Scientist: The target is the CS domain of the co-chaperone protein SBA1 from Saccharomyces cerevisiae.

Target sequence: VINPQVAWAQRSSTTDPERNYVLITVSIADCDAPELTIKPSYIELKAQSKPHVGDENVHHYQLHIDLYKEIIPEKTMHKVANGQHYFLKLYKKDLESEYWPRLT

Starting nanobody: EVQLVESGGGLVQPGRSLTLSCAASGFTFSNYNDGWYRQAPGKQRELVAAIGGGLTTYIDSVRGRFTISRDNAKNSIYLQMNSLRPEDTALYYCARSPGEWYSPYYFDYWGQGTQVTVSS

The predicted pose of the binder on its target:
């Protein structure tokens, strides 16, 4: 099991829910449609690589992040760039001016 | 004119399998989020599975039993339903949204549904 590389950033707002989110970037290459699980207190991403020339093995990726505070799973947005970088926008449940001090 | 048409529903016994298909036509965007929803009598419509933006999403009650897939060459979205249970009985809808950002929980376009009944 391989843990993918993760980066994150955030915005906070007491008045505008659209500016009140965590943005997570997960880097996984050569996987077919990873499965994303979104819960109020955590997210999980599971994937398997495809065998190819130079690497005949199937590699298993798993990412589990217990979040510092709750998000609203139903508002989650995502996109992928170049089939390698998965951007997850997680909207924070509470509208507070204070930034999360950490992702977890 | 855009259209989503579901097929493959029916009456089956518990433990059996069904494959639902959704034929999409008339869409002119390059990227789509596709999903399957279901609605049992007297209940709200609920997500079953979504595929788009390079990811899949499933609700807990179907994870491991249902698989969403799509075939872009056939403009078709599929739901493989294995190990069916009576609580899976519902009208199943295909749904689709074009866009740059994808939500597993929000869809612009809907089919009319195909009935799945799991009963002995």
């Amino acid at each position: 099991v391989i843990n993918p590389q993760v980066a994150w950033a955030q915005r906070s707002s007491t008045t505008d829910p659209e500016r009140n989110y965590v943005l997570i970037t997960v880097s996984i290459a050569d996987c077919d449609a990873p499965e994303l699980t979104i819960k109020p207190s955590y997210i999980e991403l599971k994937a398997q690589s495809k065998p190819h020339v130079g690497d005949e093995n199937v590699h298993h990726y798993q990412l589990h992040i217990d979040l510092y505070k709750e998000i609203i799973p139903e508002k989650t947005m995502h996109k992928v760039a170049n089939g390698q970088h998965y951007f997850l926008k997680l909207y924070k449940k509470d509208l507070e001016s204070e930034y999360w001090p950490r992702l977890t | 004119e855009v259209q989503l048409v579901e097929s493959g529903g029916g009456l089956v016994q518990p433990g059996r399998s069904l494959t639902l298909s959704c034929a999409a036509s008339g869409f002119t965007f390059s990227n789509y989020n596709d999903g399957w929803y279901r609605q049992a009598p007297g209940k709200q419509r609920e997500l079953v599975a979504a595929i788009g933006g390079g990811l899949t999403t499933y609700i807990d009650s179907v994870r491991g039993r249902f698989t969403i897939s799509r075939d872009n060459a056939k403009n078709s979205i599929y739901l493989q339903m294995n190990s069916l249970r009576p609580e899976d009985t519902a009208l199943y809808y295909c749904a689709r949204s074009p866009g740059e950002w994808y939500s597993p929980y929000y869809f612009d376009y809907w089919g009319q549904g195909t009935q799945v009944t799991v009963s002995s």

Colleague: Every structure and binding outcome here comes from prediction, and none has been measured.

Scientist: The first round is E100I, in the binder's CDR3. That glutamate only grazes target H78 and K79. What does isoleucine do?

Colleague: Predicted affinity stays about the same, so the starting design remains the incumbent. Isoleucine grazes the same residues. Elsewhere, binder Y105 picks up target I38, while binder Y102 stops resting against target H78. Position 100 seems too loosely engaged for this swap to matter.

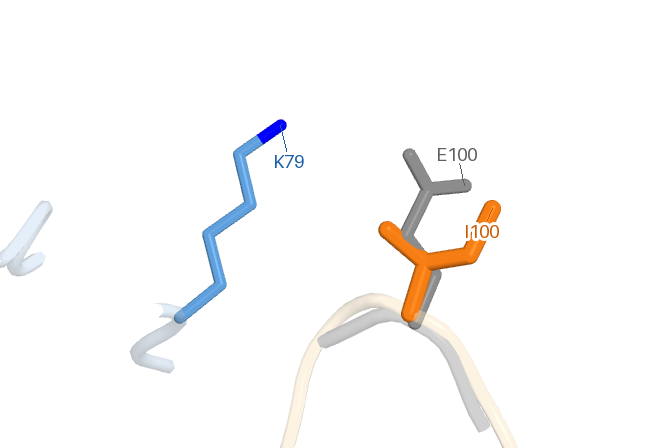
E100I beside target K79, with the old side chain in gray, the new one in orange and the target's residues in blue. Dashes in these pictures mark polar contacts in a single prediction; the text goes by what most predictions agree on, which may be fewer bonds.

Scientist: What about S103N, also in CDR3? The serine sits against target M77.

Colleague: The two designs come out about level in the prediction, and serine stays. Asparagine trades the M77 contact for a hydrogen bond to the backbone of target E74, and binder P104 settles against target H78. The gains and the loss may roughly cancel.

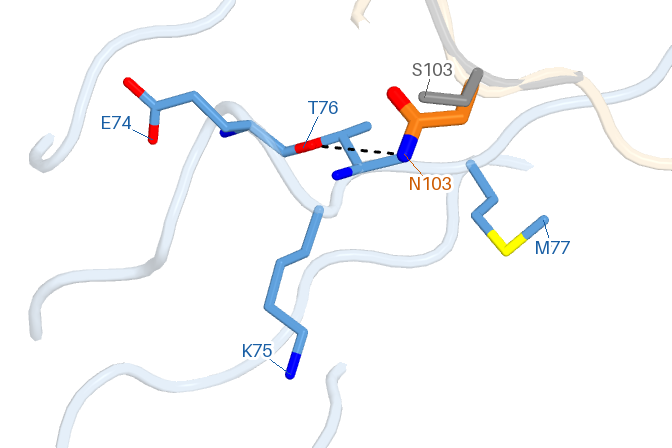
S103N with target E74, K75, T76 and M77.

Scientist: In CDR2, binder G53 lightly brushes target H78, K79, V80 and Y86. How does G53D fare?

Colleague: It comes out far behind in the prediction and is dropped. No reliable binding arrangement emerges, so there are no new contacts to interpret. Perhaps there is no room for a charged side chain, or the loop needs a backbone shape that glycine allows.

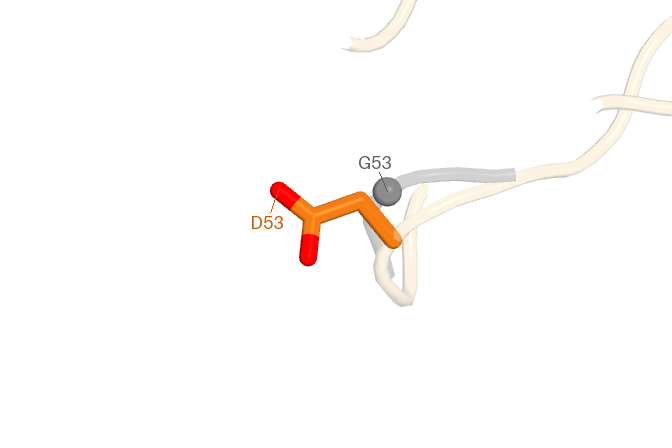
G53D, with the old binder laid onto the new pose and no target residue near enough to draw.

Scientist: Next is L55G in CDR2. The leucine nestles among target P34, L36, H78 and Y86.

Colleague: Predicted affinity falls sharply, so leucine is kept. The mutant cannot be placed on the target with confidence. Glycine removes the whole side chain from a largely hydrophobic patch, which suggests that the leucine serves as an anchor.

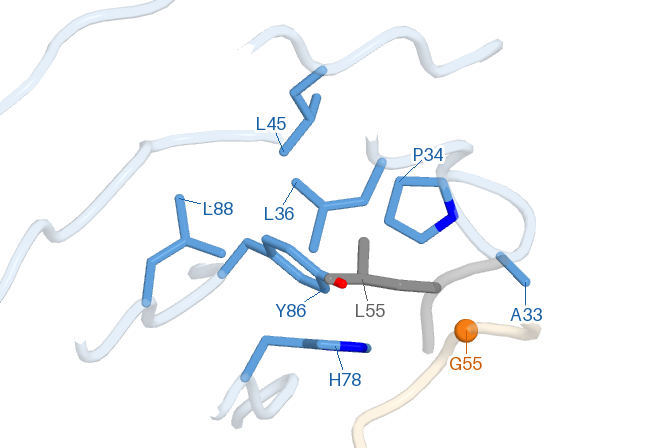
L55G with target A33, P34, L36, L45, H78, Y86 and L88.

Scientist: And P104H in CDR3? The proline makes only glancing contact with target I38, T76 and H78.

Colleague: That is disfavored by the calculation, and proline stays. Histidine skims those residues and target L36 without packing firmly. Binder T56 gains target A33, but binder W101 loses its packing with target F87, as does binder Y105 with target P73. A polar ring may be a poor partner for the nearby aliphatic side chains.

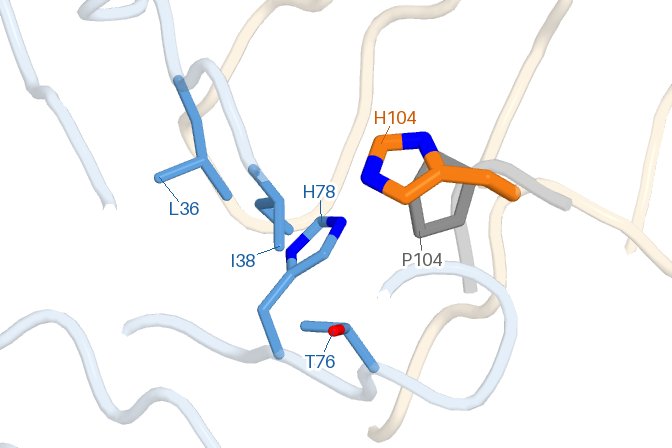
P104H with target L36, I38, T76 and H78.

Scientist: Binder Y102, in CDR3, lies against target H78, and their backbones share a hydrogen bond. What happens with Y102S?

Colleague: The prediction hardly changes, so the incumbent holds. Serine keeps the backbone bond but gives up the packing. Binder E100 now leans on target K79, while binder R63 loses its hydrogen bond to target T37 and binder Y105 its packing with target P73. The aromatic ring looks dispensable, probably because the backbone bond does not need it.

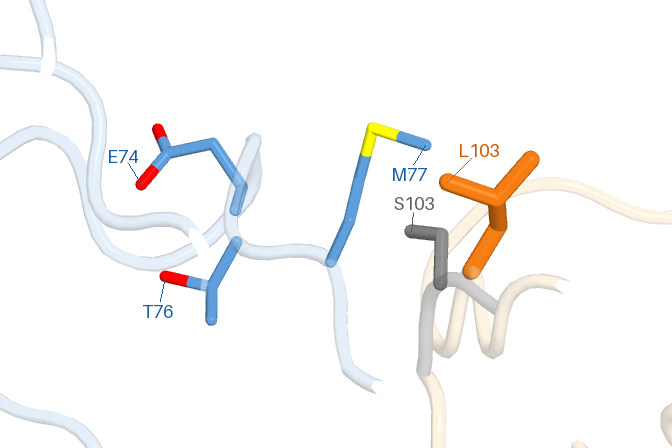
S103L with target E74, T76 and M77.

Scientist: Before that round comes S103L, made on the same incumbent. It replaces the CDR3 serine that rests on target M77. How does it compare?

Colleague: It is strongly disfavored by the calculation, and serine is retained. There is no trustworthy pose to inspect. Since asparagine is tolerated at a similar size, the position may prefer a polar side chain, or leucine's shape may fit badly. After S103L and then Y102S, the starting design is still the incumbent.

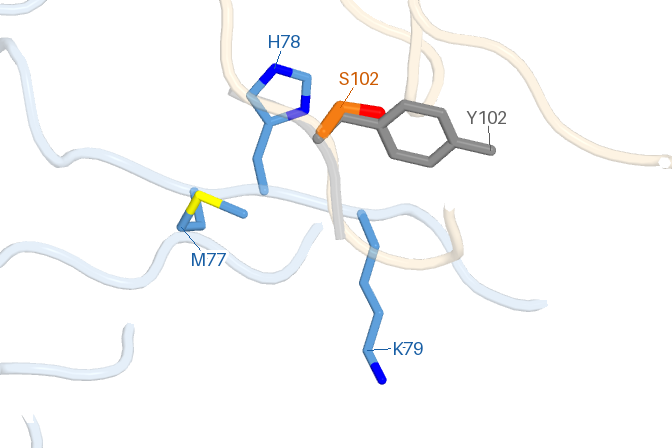
Y102S with target M77, H78 and K79.

Scientist: Binder Y58, in CDR2, rests against target E35. What does Y58R bring?

Colleague: Predicted affinity is essentially unchanged, and tyrosine remains. Arginine keeps the packing and adds a salt bridge to E35, while binder T57 comes against target L36. The extra contacts bring no clear benefit. Binder framework residue R63 already pairs with E35, so another positive charge may add little beyond what it costs to shed its water.

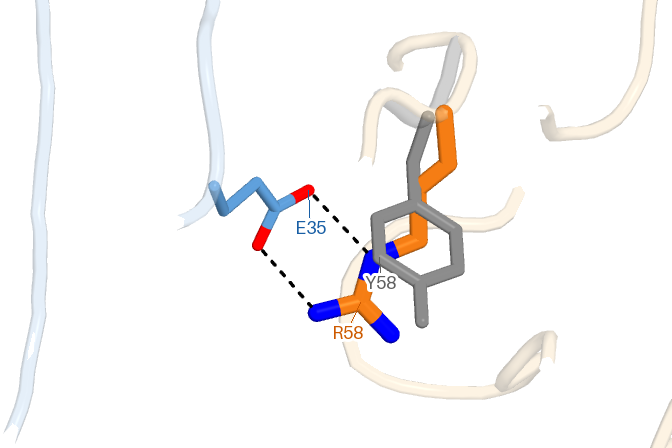
Y58R with target E35.

Scientist: Now T56N in CDR2. The threonine's backbone is hydrogen bonded to the backbones of target P34 and L36.

Colleague: This one comes out behind in the prediction, so threonine is kept. Asparagine preserves the backbone bonds and adds packing with target A33, so the contacts do not explain the loss. One possibility is that threonine, being beta-branched, better supports the extended backbone needed to pair with a target strand.

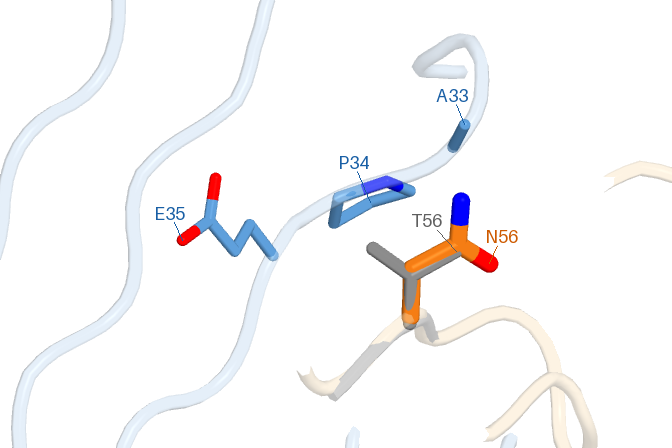
T56N with target A33, P34 and E35.

Scientist: How about Y102L? The binder's tyrosine has both side-chain contact and a backbone hydrogen bond with target H78.

Colleague: Predicted affinity rises, and the Y102L design becomes the incumbent. Leucine retains both interactions, so the contacts alone do not account for the gain. Given that serine only ties with tyrosine, a nonpolar side chain less bulky than the ring may suit this spot.

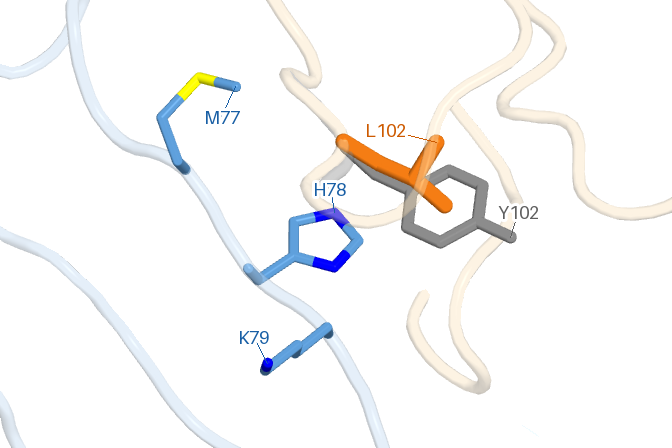
Y102L with target M77, H78 and K79.

Scientist: In that incumbent, binder T56 hydrogen bonds to the backbone of target A33, alongside its backbone pairing with target P34 and L36. What does T56Y do?

Colleague: It falls far behind in the prediction and is discarded. The binder's placement becomes too uncertain to read contacts from. With asparagine also losing ground, I infer that this tightly paired stretch prefers compact, branched threonine and accommodates a large ring poorly.

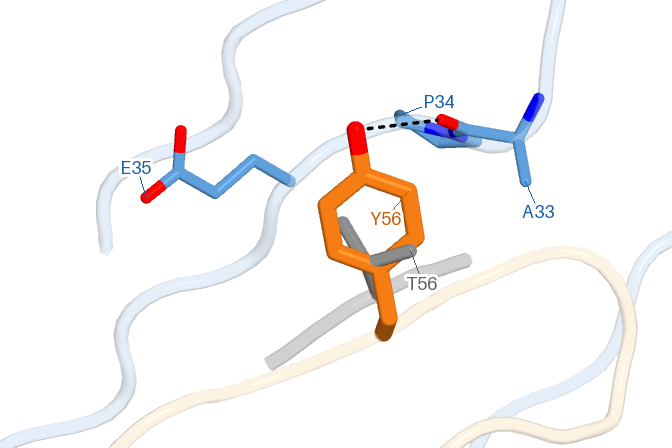
T56Y with target A33, P34 and E35.

Scientist: Then comes L102R. The binder's leucine lies on target H78 and holds the backbone bond to it.

Colleague: The calculation heavily disfavors it, so leucine stays. No dependable complex is predicted. Arginine is long and positively charged, and it could be unwelcome near target H78 and K79. Size alone is an unlikely cause, because tyrosine fits here.

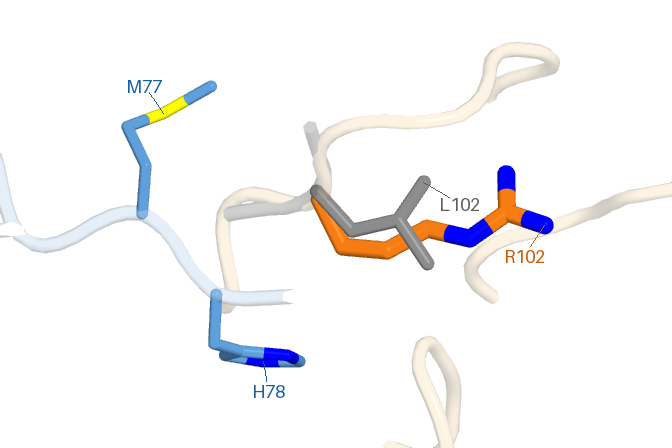
L102R with target M77 and H78.

Scientist: What about L55W? The binder's leucine still sits among target P34, L36, H78 and Y86.

Colleague: Predicted affinity drops steeply, and the incumbent stands. The resulting pose is too doubtful to count as a new binding site. Both glycine and tryptophan fare badly here, which suggests the patch needs a hydrophobic side chain of about leucine's size.

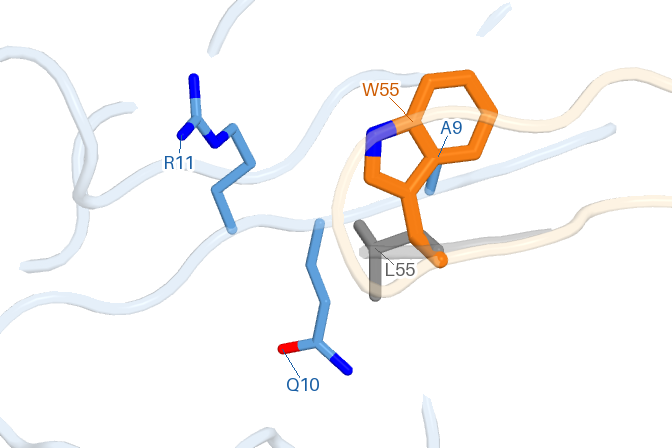
L55W, with the old binder laid onto the new pose and target A9, Q10 and R11 drawn.

Scientist: Its CDR2 neighbor G54 just reaches target A33, P34, V80 and Y86. How does G54F turn out?

Colleague: Far behind in the prediction, so glycine is retained. The mutant has no convincing position on the target. Although the surroundings are largely hydrophobic, a phenyl ring may crowd them or distort the turn that presents binder L55.

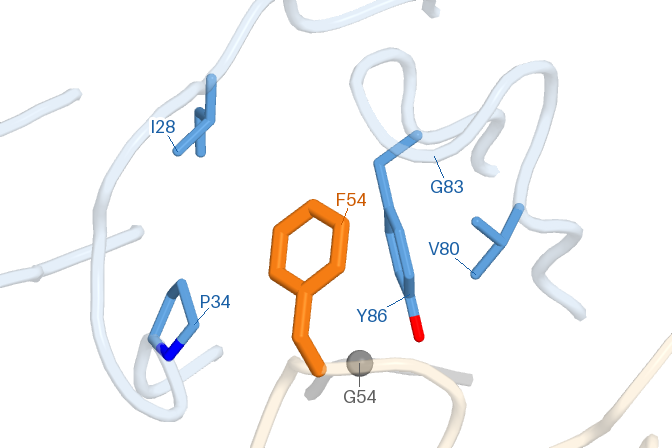
G54F with target I28, P34, V80, G83 and Y86.

Scientist: Back in CDR3, binder P104 rests against target H78 in the incumbent. What comes of P104F?

Colleague: It is favored by the calculation and joins L102 in the new incumbent. Phenylalanine packs against target L36 as well as H78, and binder N33 gains a hydrogen bond to target H78. Histidine loses at this position, though on the earlier background, so the likely benefit is a nonpolar ring meeting a hydrophobic surface.

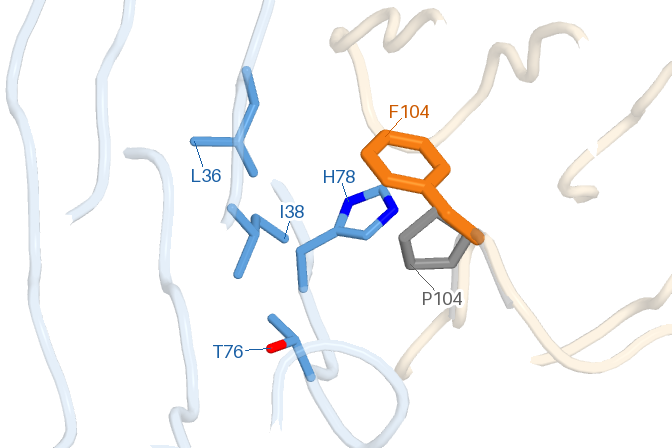
P104F with target L36, I38, T76 and H78.

Scientist: This round applies G53D with L102 and F104 in place. The binder's glycine still has only faint contact with target H78, K79, V80 and Y86.

Colleague: Predicted affinity again falls a long way, and glycine stays. Once more there is no credible pose. The same result on both backgrounds points to a problem local to CDR2, which the CDR3 mutations do not relieve.

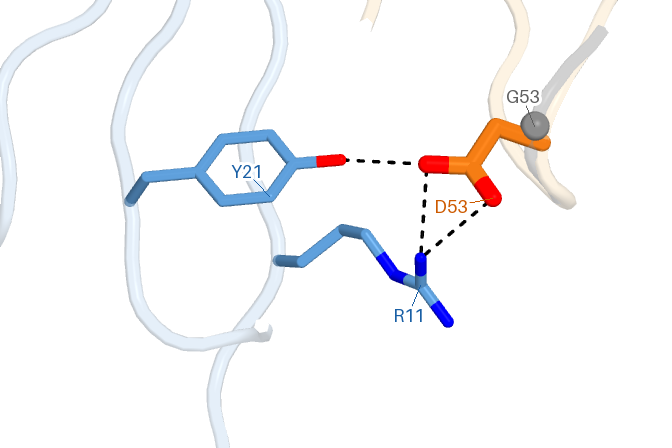
G53D, with the old binder laid onto the new pose and target R11 and Y21 drawn.

Scientist: And L102A? The binder's leucine has its packing and backbone hydrogen bond with target H78.

Colleague: It comes out slightly ahead in the prediction and is carried forward. Alanine keeps both interactions. Binder F104 now also packs against target I38, while binder N33 loses its bond to target H78. A methyl group seems enough, and the smaller side chain may let the loop settle. Serine is small too, but it is polar and loses the H78 packing.

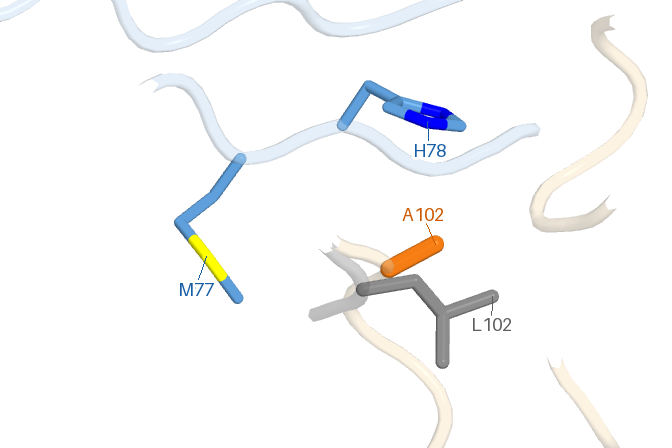
L102A with target M77 and H78.

Scientist: Which design is best overall?

Colleague: The one carrying Y102A and P104F relative to the start. It comes out far ahead of the starting nanobody in the prediction, with moderate confidence in the modelled interface.

Its sequence: EVQLVESGGGLVQPGRSLTLSCAASGFTFSNYNDGWYRQAPGKQRELVAAIGGGLTTYIDSVRGRFTISRDNAKNSIYLQMNSLRPEDTALYYCARSPGEWASFYYFDYWGQGTQVTVSS

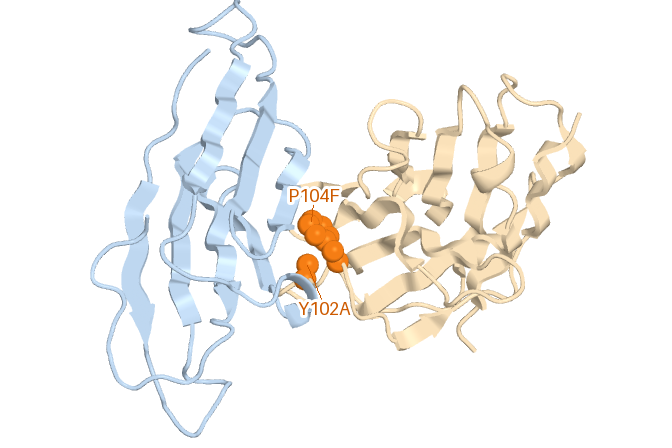
The whole final complex, with the target in pale blue, the binder in pale orange and the side chains that differ from the start as orange spheres.

Scientist: So what does this target want from a binder?

Colleague: The predictions favor backbone pairing supported by well-fitted nonpolar side chains. Binder T56 pairs with target P34 and L36, and binder A102 with target H78. Threonine does best of the residues tried at 56, and a small nonpolar residue at 102. Binder 55 favors a medium-sized hydrophobe against target P34, L36, H78 and Y86, and binder 104 a nonpolar ring against target L36, I38 and H78.

Around that core, binder W101 covers target M77, H78, K79 and F87, and binder Y105 meets target P73 and E74. Binder D60 and R63 form salt bridges with target K39 and E35, respectively. None of these binder residues is mutated, so their importance is inferred from contacts alone.

The predictions also favor keeping the binder's glycines at 53 and 54 and a modest polar residue at 103. They disfavor glycine or tryptophan at 55, asparagine or tyrosine at 56, arginine at 102, leucine at 103 and histidine at 104. An added salt bridge at 58 or a hydrophobe at 100 leaves predicted affinity about where it is.